The target is a KOW domain-containing protein from Blastocystis hominis. Its binding site combines a largely hydrophobic helical face with neighbouring strands, loops and the end of the chain.

Target sequence: MFLFLVSPGNRADFCHAHERLAVFIGLLQIEKLLKWYYDKMTKFLKAGKVVVILSGKYAGKKAFIVKVNEEGDSKYKFPYAVVCGLKRGPRKVLTSMSEKKVQKRTTMKVFTKVLNLQHFMPTRYNVDFDLADLTKGDMKPEERKEALKKVSKTFQNVYLHQNDITKERHKAGVAYFFKKLSF

Starting design, a 65-residue minibinder: DPVEDYVLEVVLRVRQFVQGRKGNISRERLIEMLERAIEMQRESGKYSPEIIEVFEKMLEILKNL

In silico complex, binder last:
């Protein structure tokens, strides 16, 4: 009779749960360190700052700040920013490509979203896109759709003519904004 | 600035790893990237000792998972 076959699973379950707790604690410690670093980096949020989104549907995407509201309002009870960014950035183009191929590779999908200030990480880069239409937080669906079409065209034009930019801070920010992150 | 861009990429990868999101990067690869980022931070002279210490702490924790 194999009564000695009893319950190594109970000990294994206890040991497995203990190992999972230790890993969980380690991950929480890393999250605290990341939060400290994030807080260190976010002191000067303003319109035009290029950011990387940290959480949600657009995590890992680049955007820039259109508007900051540090006090919140009746719709958003927390400090927030309106950001505008790229769902899909431009692809490389060559001088040998047809105009049709160039247009297709540089057509971009853009988005706008209201984010808690803690849901993105600012970068050192700034851009100066003339996108006054996006400063409004509340748009009708038709107005938003038209505004995003304008933004997409503006981004395409800026991308194709970025060598014509005279302000070096803006030129560097534009180059960074359209650069794909490698992850 | 390639140092700051790389450091930012590593931070984002660490965050993605901690959140358990799907990705191609292994813990071992992330350790390598974090080690490289710390080396670049020291060589650049642009990062305070406090910042570098935070990255070193994250590296040590990551190695012991």
């Amino acid at each position: 009779m194999f009564l000695f076959l009893v319950s190594p699973g109970n000990r294994a379950d206890f040991c497995h749960a203990h190992e999972r707790l230790a890993v969980f604690i380690g991950l929480l410690q890393i999250e605290k360190l990341l939060k400290w670093y994030y807080d260190k980096m976010t002191k000067f949020l303003k319109a035009g700052k290029v950011v990387v989104i940290l959480s949600g549907k657009y995590a890992g995407k680049k955007a820039f700040i259109v508007k900051v509201n540090e006090e919140g309002d009746s719709k958003y009870k927390f400090p927030y920013a309106v950001v505008c960014g790229l769902k899909r950035g431009p692809r490389k183009v060559l001088t040998s490509m047809s105009e049709k191929k160039v247009q297709k590779r540089t057509t971009m999908k853009v988005f706008t979203k209201v984010l808690n200030l803690q849901h993105f990480m600012p970068t050192r880069y700034n851009v100066d896109f003339d996108l006054a239409d996006l400063t409004k937080g509340d748009m009708k669906p038709e107005e938003r759709k038209e505004a995003l079409k304008k933004v997409s065209k503006t981004f395409q034009n800026v991308y194709l003519h970025q060598n014509d930019i005279t302000k070096e801070r803006h030129k560097a920010g534009v180059a960074y904004f359209f650069k794909k992150l490698s992850f | 600035d390639p140092v700051e861009d790389y450091v930012l990429e590593v931070v984002l990868r660490v965050r993605q790893f901690v959140q358990g999101r799907k990705g191609n990067i292994s813990r071992e690869r992330l350790i390598e990237m974090l080690e490289r980022a710390i080396e670049m931070q020291r060589e650049s002279g642009k990062y305070s000792p406090e910042i570098i210490e935070v990255f070193e702490k994250m590296l040590e924790i990551l190695k012991n998972l």

The binder's first helix runs past target Arg124, Met121, Phe183 and Leu54, while its third lies along target Ile30, Leu33, Trp36 and Tyr37. All structures and effects on binding described here are computed predictions, not measurements.

The first round combines L12F and R15H in the first helix. The predicted consequence is greatly strengthened binding. Binder Leu12 touches target Val52 and Phe183, whereas the larger Phe12 reaches Leu54, Gly60 and Met121 as well as Phe183. Binder His15 keeps the arginine's contact with target Leu54, adds Leu34 and Tyr38, and hydrogen-bonds to that tyrosine. Fuller coverage of this hydrophobic patch plausibly explains the gain, though neither replacement can be credited alone. Both enter the working design.

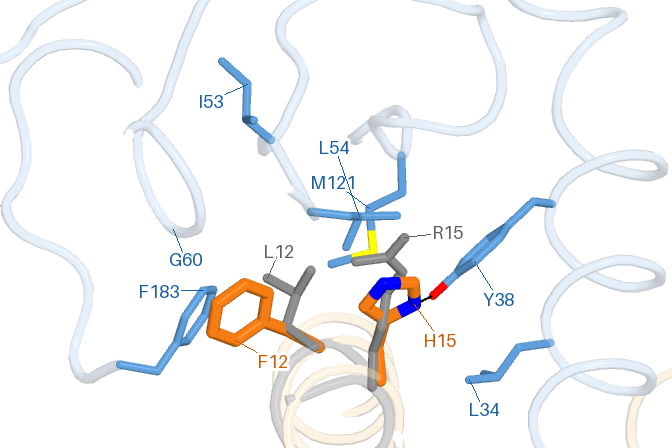
L12F and R15H near target Leu34, Tyr38, Leu54, Met121 and Phe183, with old side chains gray, new ones orange and target residues blue. The close-ups each come from a single predicted structure, whose polar contacts are dashed; the discussion ignores those that don't recur across predictions.

Next comes L65I, at the binder's last residue. The predicted affinity roughly equals that of the working design. Both side chains touch target Val23, and isoleucine exchanges Gly26 for Leu27. This appears to be an even trade between similar hydrophobic groups, and binder Leu65 stays.

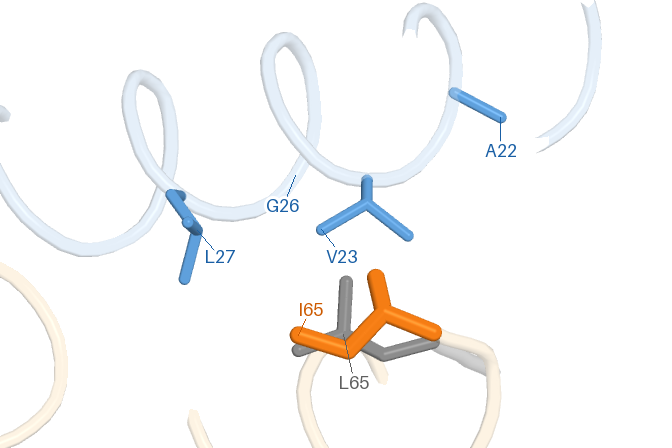
L65I beside target Val23, Gly26 and Leu27.

V7Y, in the first helix, likely makes a looser binder. Binder Val7 only grazes target Tyr37, and tyrosine finds no lasting partner. Meanwhile, binder Phe55 loses target Tyr37 and binder Met58 loses target Ile30, suggesting that the bulky ring disturbs the seating of the third helix. Valine is retained.

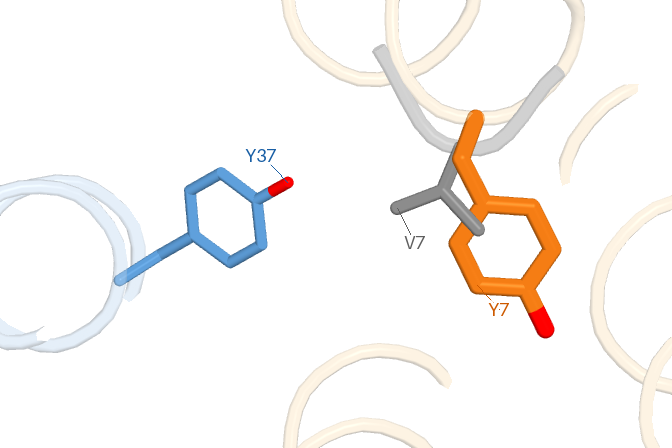
V7Y beside target Tyr37.

The fourth round pairs V11I with F12L, and the model says the interface remains about as strong. At binder position 11, isoleucine keeps target Tyr37 but trades Tyr38 and Met121 for Leu34. Binder Leu12 returns to target Val52 and Phe183. The hydrogen bond to the backbone of target Leu54 passes from binder Gln16 to His15, and the glutamine bonds to the backbone of target Phe183. Gains may offset losses here, and neither replacement is adopted.

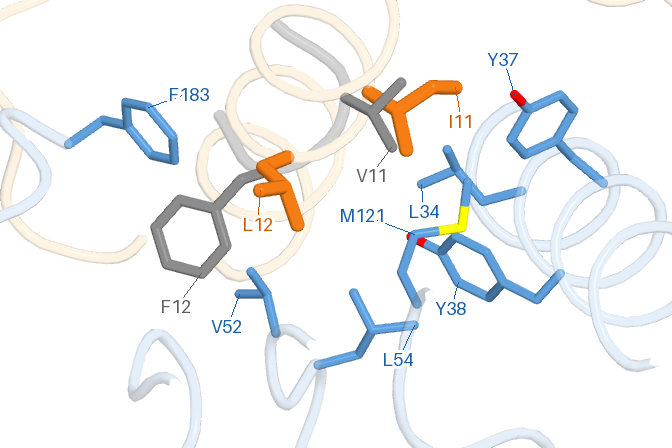
V11I and F12L among target Leu34, Tyr37, Tyr38, Val52, Met121 and Phe183.

Near the start of the first helix, E4Y has the computed effect of strengthening binding. Binder Glu4 rests against target Arg124. Tyrosine keeps that contact, hydrogen-bonds to the arginine's backbone and also meets target Tyr125. Its broad ring and polar tip seem to suit this edge of the site, even though binder Asp5 loses its salt bridge to target Arg124. Tyr4 joins the working design.

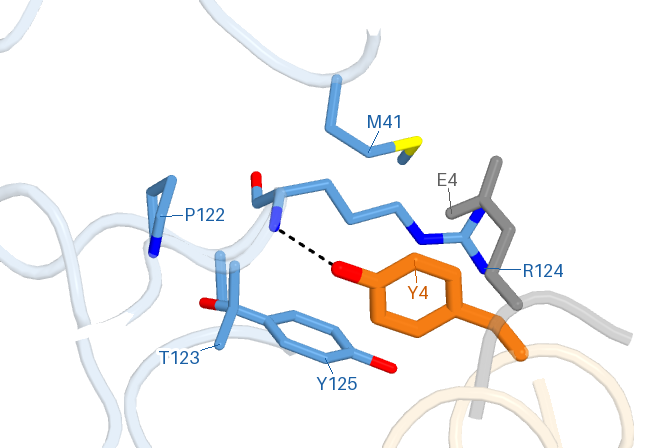
E4Y beside target Pro122, Thr123, Arg124 and Tyr125.

The sixth round combines F12L with R13F. Their expected affinity trails that of the working design. Binder Leu12 holds target Val52 and Phe183 but gives up Leu54, Ala59, Gly60 and Met121. Binder Phe13 still touches target Phe183, but lacks the arginine's hydrogen bond to the backbone of target Ser182. Either loss could contribute, and the pair is set aside.

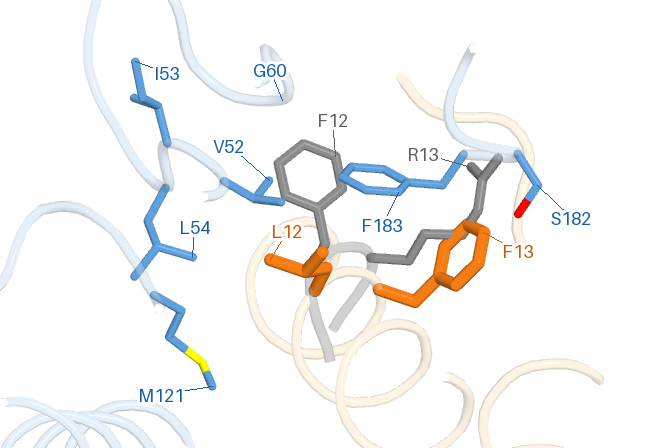
F12L and R13F near target Val52, Leu54, Met121, Ser182 and Phe183.

With Y4R, the binder is predicted to hold more loosely. Arginine still lies against target Arg124, but loses the tyrosine's backbone hydrogen bond and its contact with target Tyr125. Binder Asp5 also loses its hydrogen bond to that target tyrosine. Placing a positive charge beside the target's arginine probably adds repulsion to these losses, so binder Tyr4 remains.

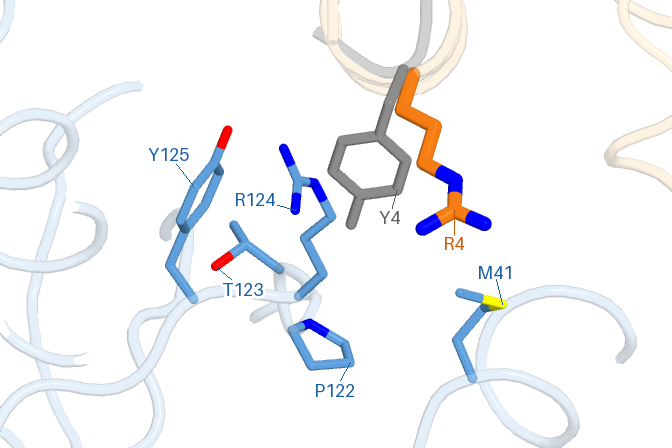
Y4R beside target Pro122, Thr123, Arg124 and Tyr125.

R21L alters the loop after the binder's first helix. According to the model, it severely weakens the interface. Binder Arg21 touches target Ala59, whereas the leucine variant cannot be placed reliably on the target. A long polar side chain may suit this loop, but that modest contact does not explain so large an effect. Arginine is kept.

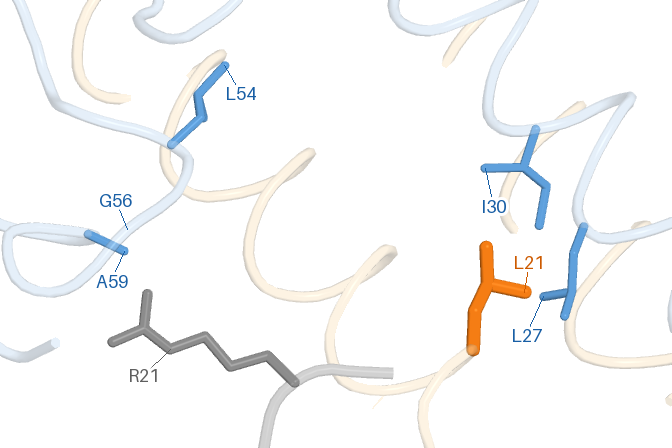
R21L, with the variant laid onto the earlier design's pose, near target Leu54, Gly56 and Ala59.

The ninth round introduces D1S at the binder's first residue, and the predicted result is stronger binding. Binder Asp1 forms a salt bridge with target Arg124, while Ser1 makes a backbone hydrogen bond to it and binder Asp5 takes over the bridge. Binder Val11 regains target Met121, although binder Tyr4 loses its backbone hydrogen bond and its contact with target Tyr125. One interpretation is that the target's arginine pairs more favorably with the aspartate in the helix once the competing acid is gone. Ser1 is carried forward.

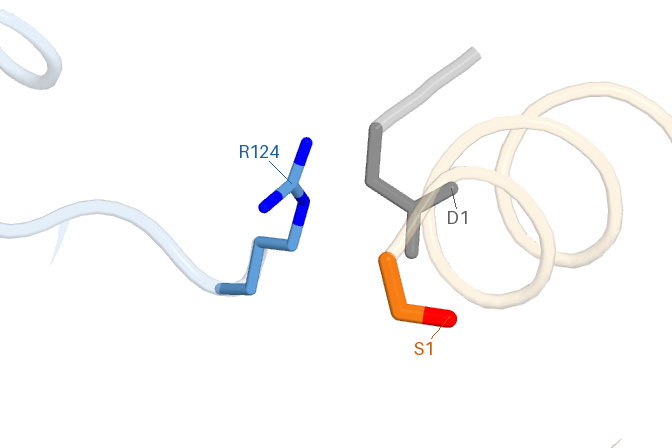
D1S beside target Arg124.

E9K and V14M come together in the first helix. The modelled affinity falls below that of the working design. Binder Lys9 retains target Phe183 but loses the glutamate's hydrogen bond to Ser182. Binder Met14 touches target Leu34 as valine does, while binder His15 loses that same leucine. The missing bond or crowding by the longer methionine could be responsible, and neither replacement is kept.

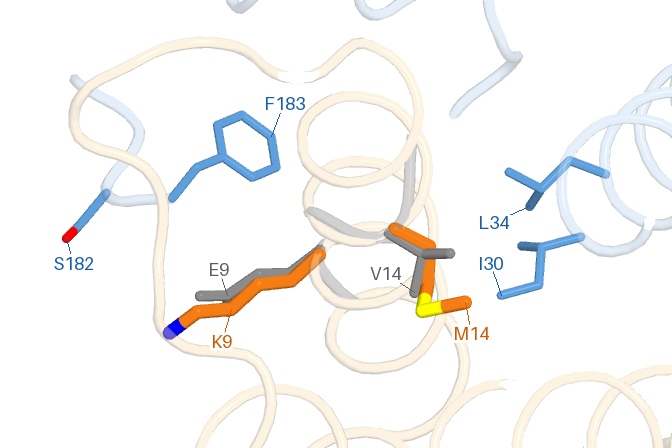
E9K and V14M near target Ile30, Leu34, Ser182 and Phe183.

The pairing of S1A and F12T is expected to give a looser binder. Binder Ala1 has no stable contact in place of serine's backbone bond to target Arg124. Binder Thr12 keeps target Leu54 and Phe183 but loses Ala59, Gly60 and Met121. A small polar residue may cover this patch poorly, although its effect is not isolated. The working design is unchanged.

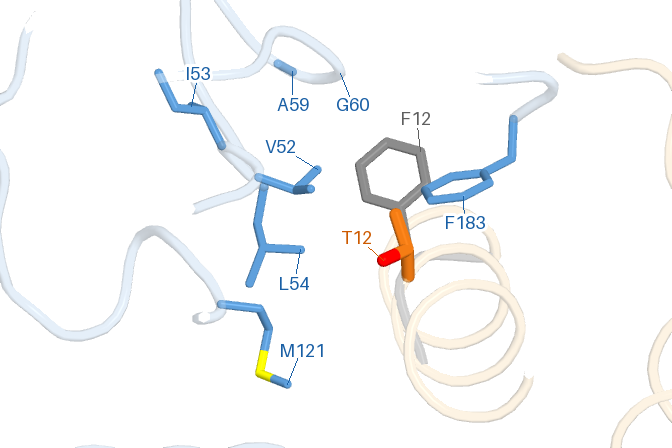
F12T among target Leu54, Ala59, Gly60, Met121 and Phe183.

For F12I, the model says the strength of the interface is essentially preserved. Binder Ile12 touches target Val52 and Phe183, without the ring's reach to Leu54, Ala59, Gly60 and Met121. Elsewhere, binder Tyr4 gains target Thr123 and a hydrogen bond to the backbone of Pro122, which may compensate. An aromatic ring thus seems dispensable at this position, but with no clear gain, binder Phe12 stays.

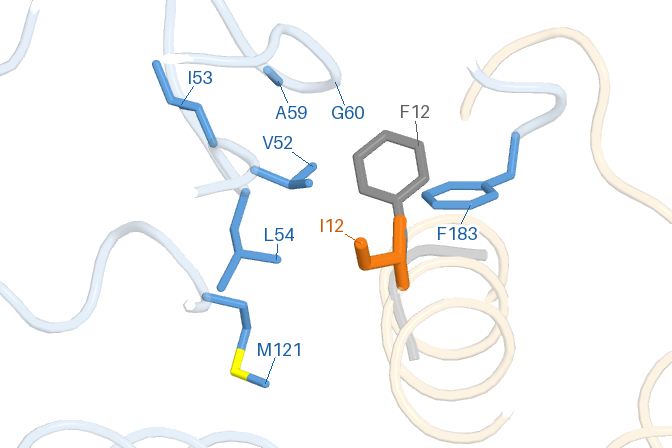
F12I among target Val52, Leu54, Gly60, Met121 and Phe183.

In the binder's third helix, the predicted consequence of V54D is greatly weakened binding. Binder Val54 sits against target Leu33 and Trp36, and with aspartate no dependable bound arrangement emerges. Burying a carboxylate against these hydrophobic side chains would strip away its water without supplying a charged partner, a likely cause of the loss. Valine remains.

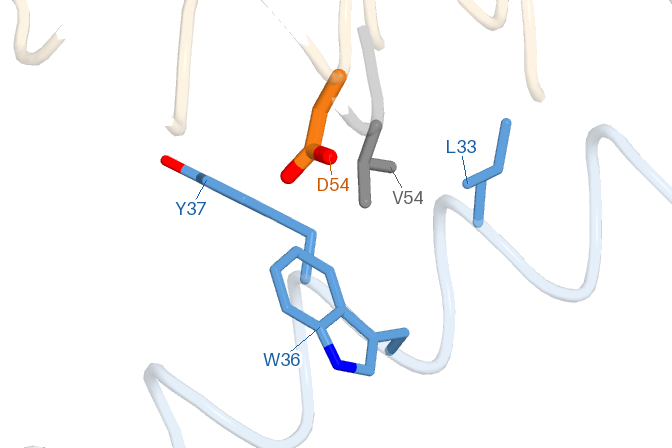
V54D beside target Leu33, Trp36 and Tyr37.

The fourteenth round makes F12L alone. Its computed affinity trails that of the working design. Binder Leu12 keeps target Phe183 and gains Val52, but loses Leu54, Ala59, Gly60 and Met121. Isoleucine has the same partners without the penalty, so these contacts alone do not explain the result. Side-chain shape may matter, as may the additional contacts of binder Tyr4, which are absent here. Phenylalanine is retained.

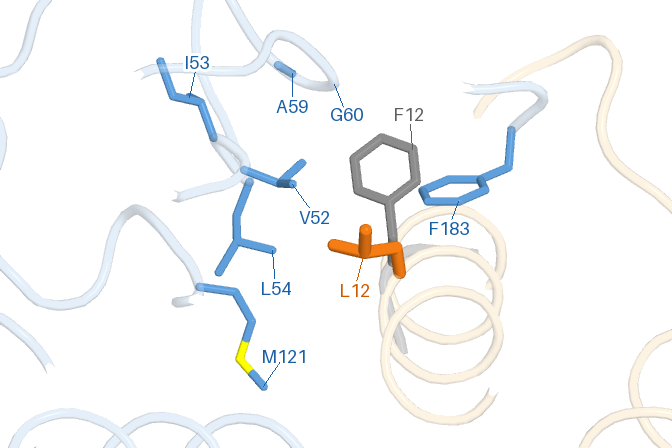
F12L among target Val52, Leu54, Gly60, Met121 and Phe183.

I61D, further along the third helix, is predicted to make a far looser binder. Binder Ile61 lies over target Gly26, Gln29 and Ile30, whereas the aspartate variant has no convincing placement. Glycine leaves room on a helix surface for a branched hydrophobic group, and a short, charged side chain is probably a poor substitute. Isoleucine stays.

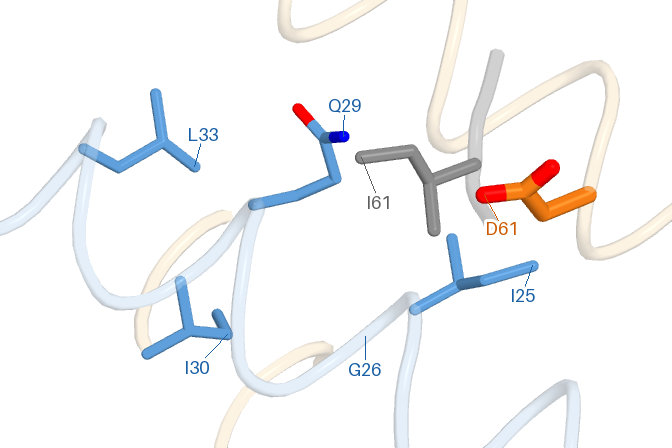
I61D beside target Gly26, Gln29 and Ile30.

E9L returns to the first helix, where the model says it greatly weakens the interface. Leucine keeps the contact with target Phe183 but cannot make the glutamate's hydrogen bond to Ser182. Binder Arg13 also loses its bond to that serine's backbone. Since the earlier lysine variant loses the same bonds, a polar attachment at the target's tail appears important, though the contacts do not explain why this penalty is larger. Binder Glu9 is kept.

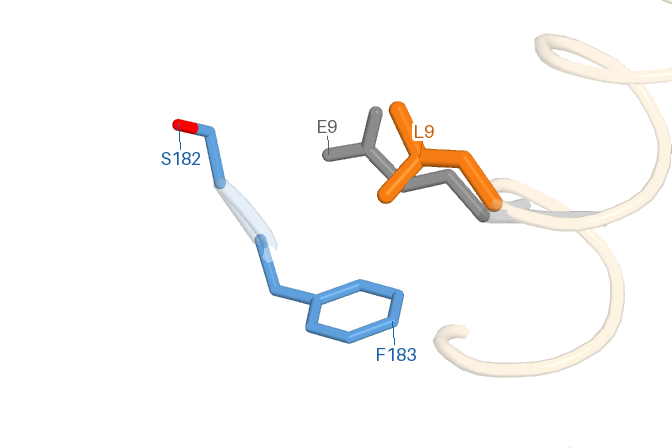
E9L beside target Ser182 and Phe183.

The best design overall is the one reached in the ninth round. It carries D1S, E4Y, L12F and R15H, and is predicted to bind far better than the starting design.

Final sequence: SPVYDYVLEVVFRVHQFVQGRKGNISRERLIEMLERAIEMQRESGKYSPEIIEVFEKMLEILKNL

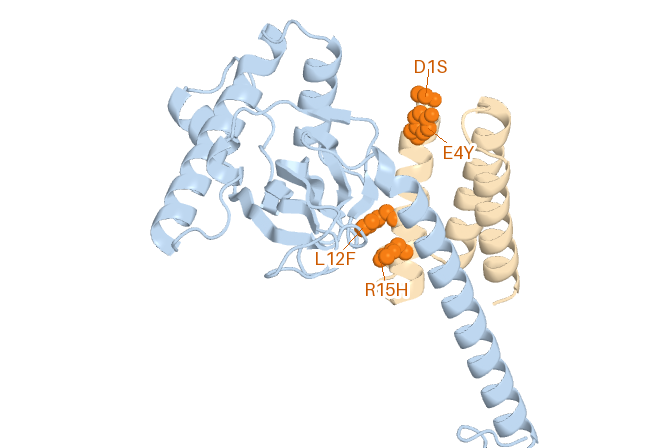
The whole final complex, with the target pale blue, the binder pale orange and side chains that differ from the start as orange spheres.

Against this target, the predictions favor a hydrophobic core bordered by specific polar contacts. In the binder's first helix, Leu8, Val11 and Phe12 cover the patch around target Met121 and Phe183, with binder His15 hydrogen-bonded to target Tyr38. Binder position 12 does about equally well with phenylalanine or isoleucine, and less well with leucine alone. In the third helix, binder Val54 and Ile61 supply branched hydrophobic side chains for the target surface from Gly26 to Trp36, while the binder's last position accepts leucine or isoleucine.

At the borders, the predictions favor binder Ser1, Tyr4 and Asp5 around target Arg124 and Tyr125, binder Glu9 and Arg13 bonded to target Ser182, and binder Arg21, which in the final complex bonds to the backbone of target Gly56. The binder changes they disfavor are a positive charge at position 4, a bulky ring at 7, leucine in place of the charged residues at 9 or 21, and an acid at 54 or 61.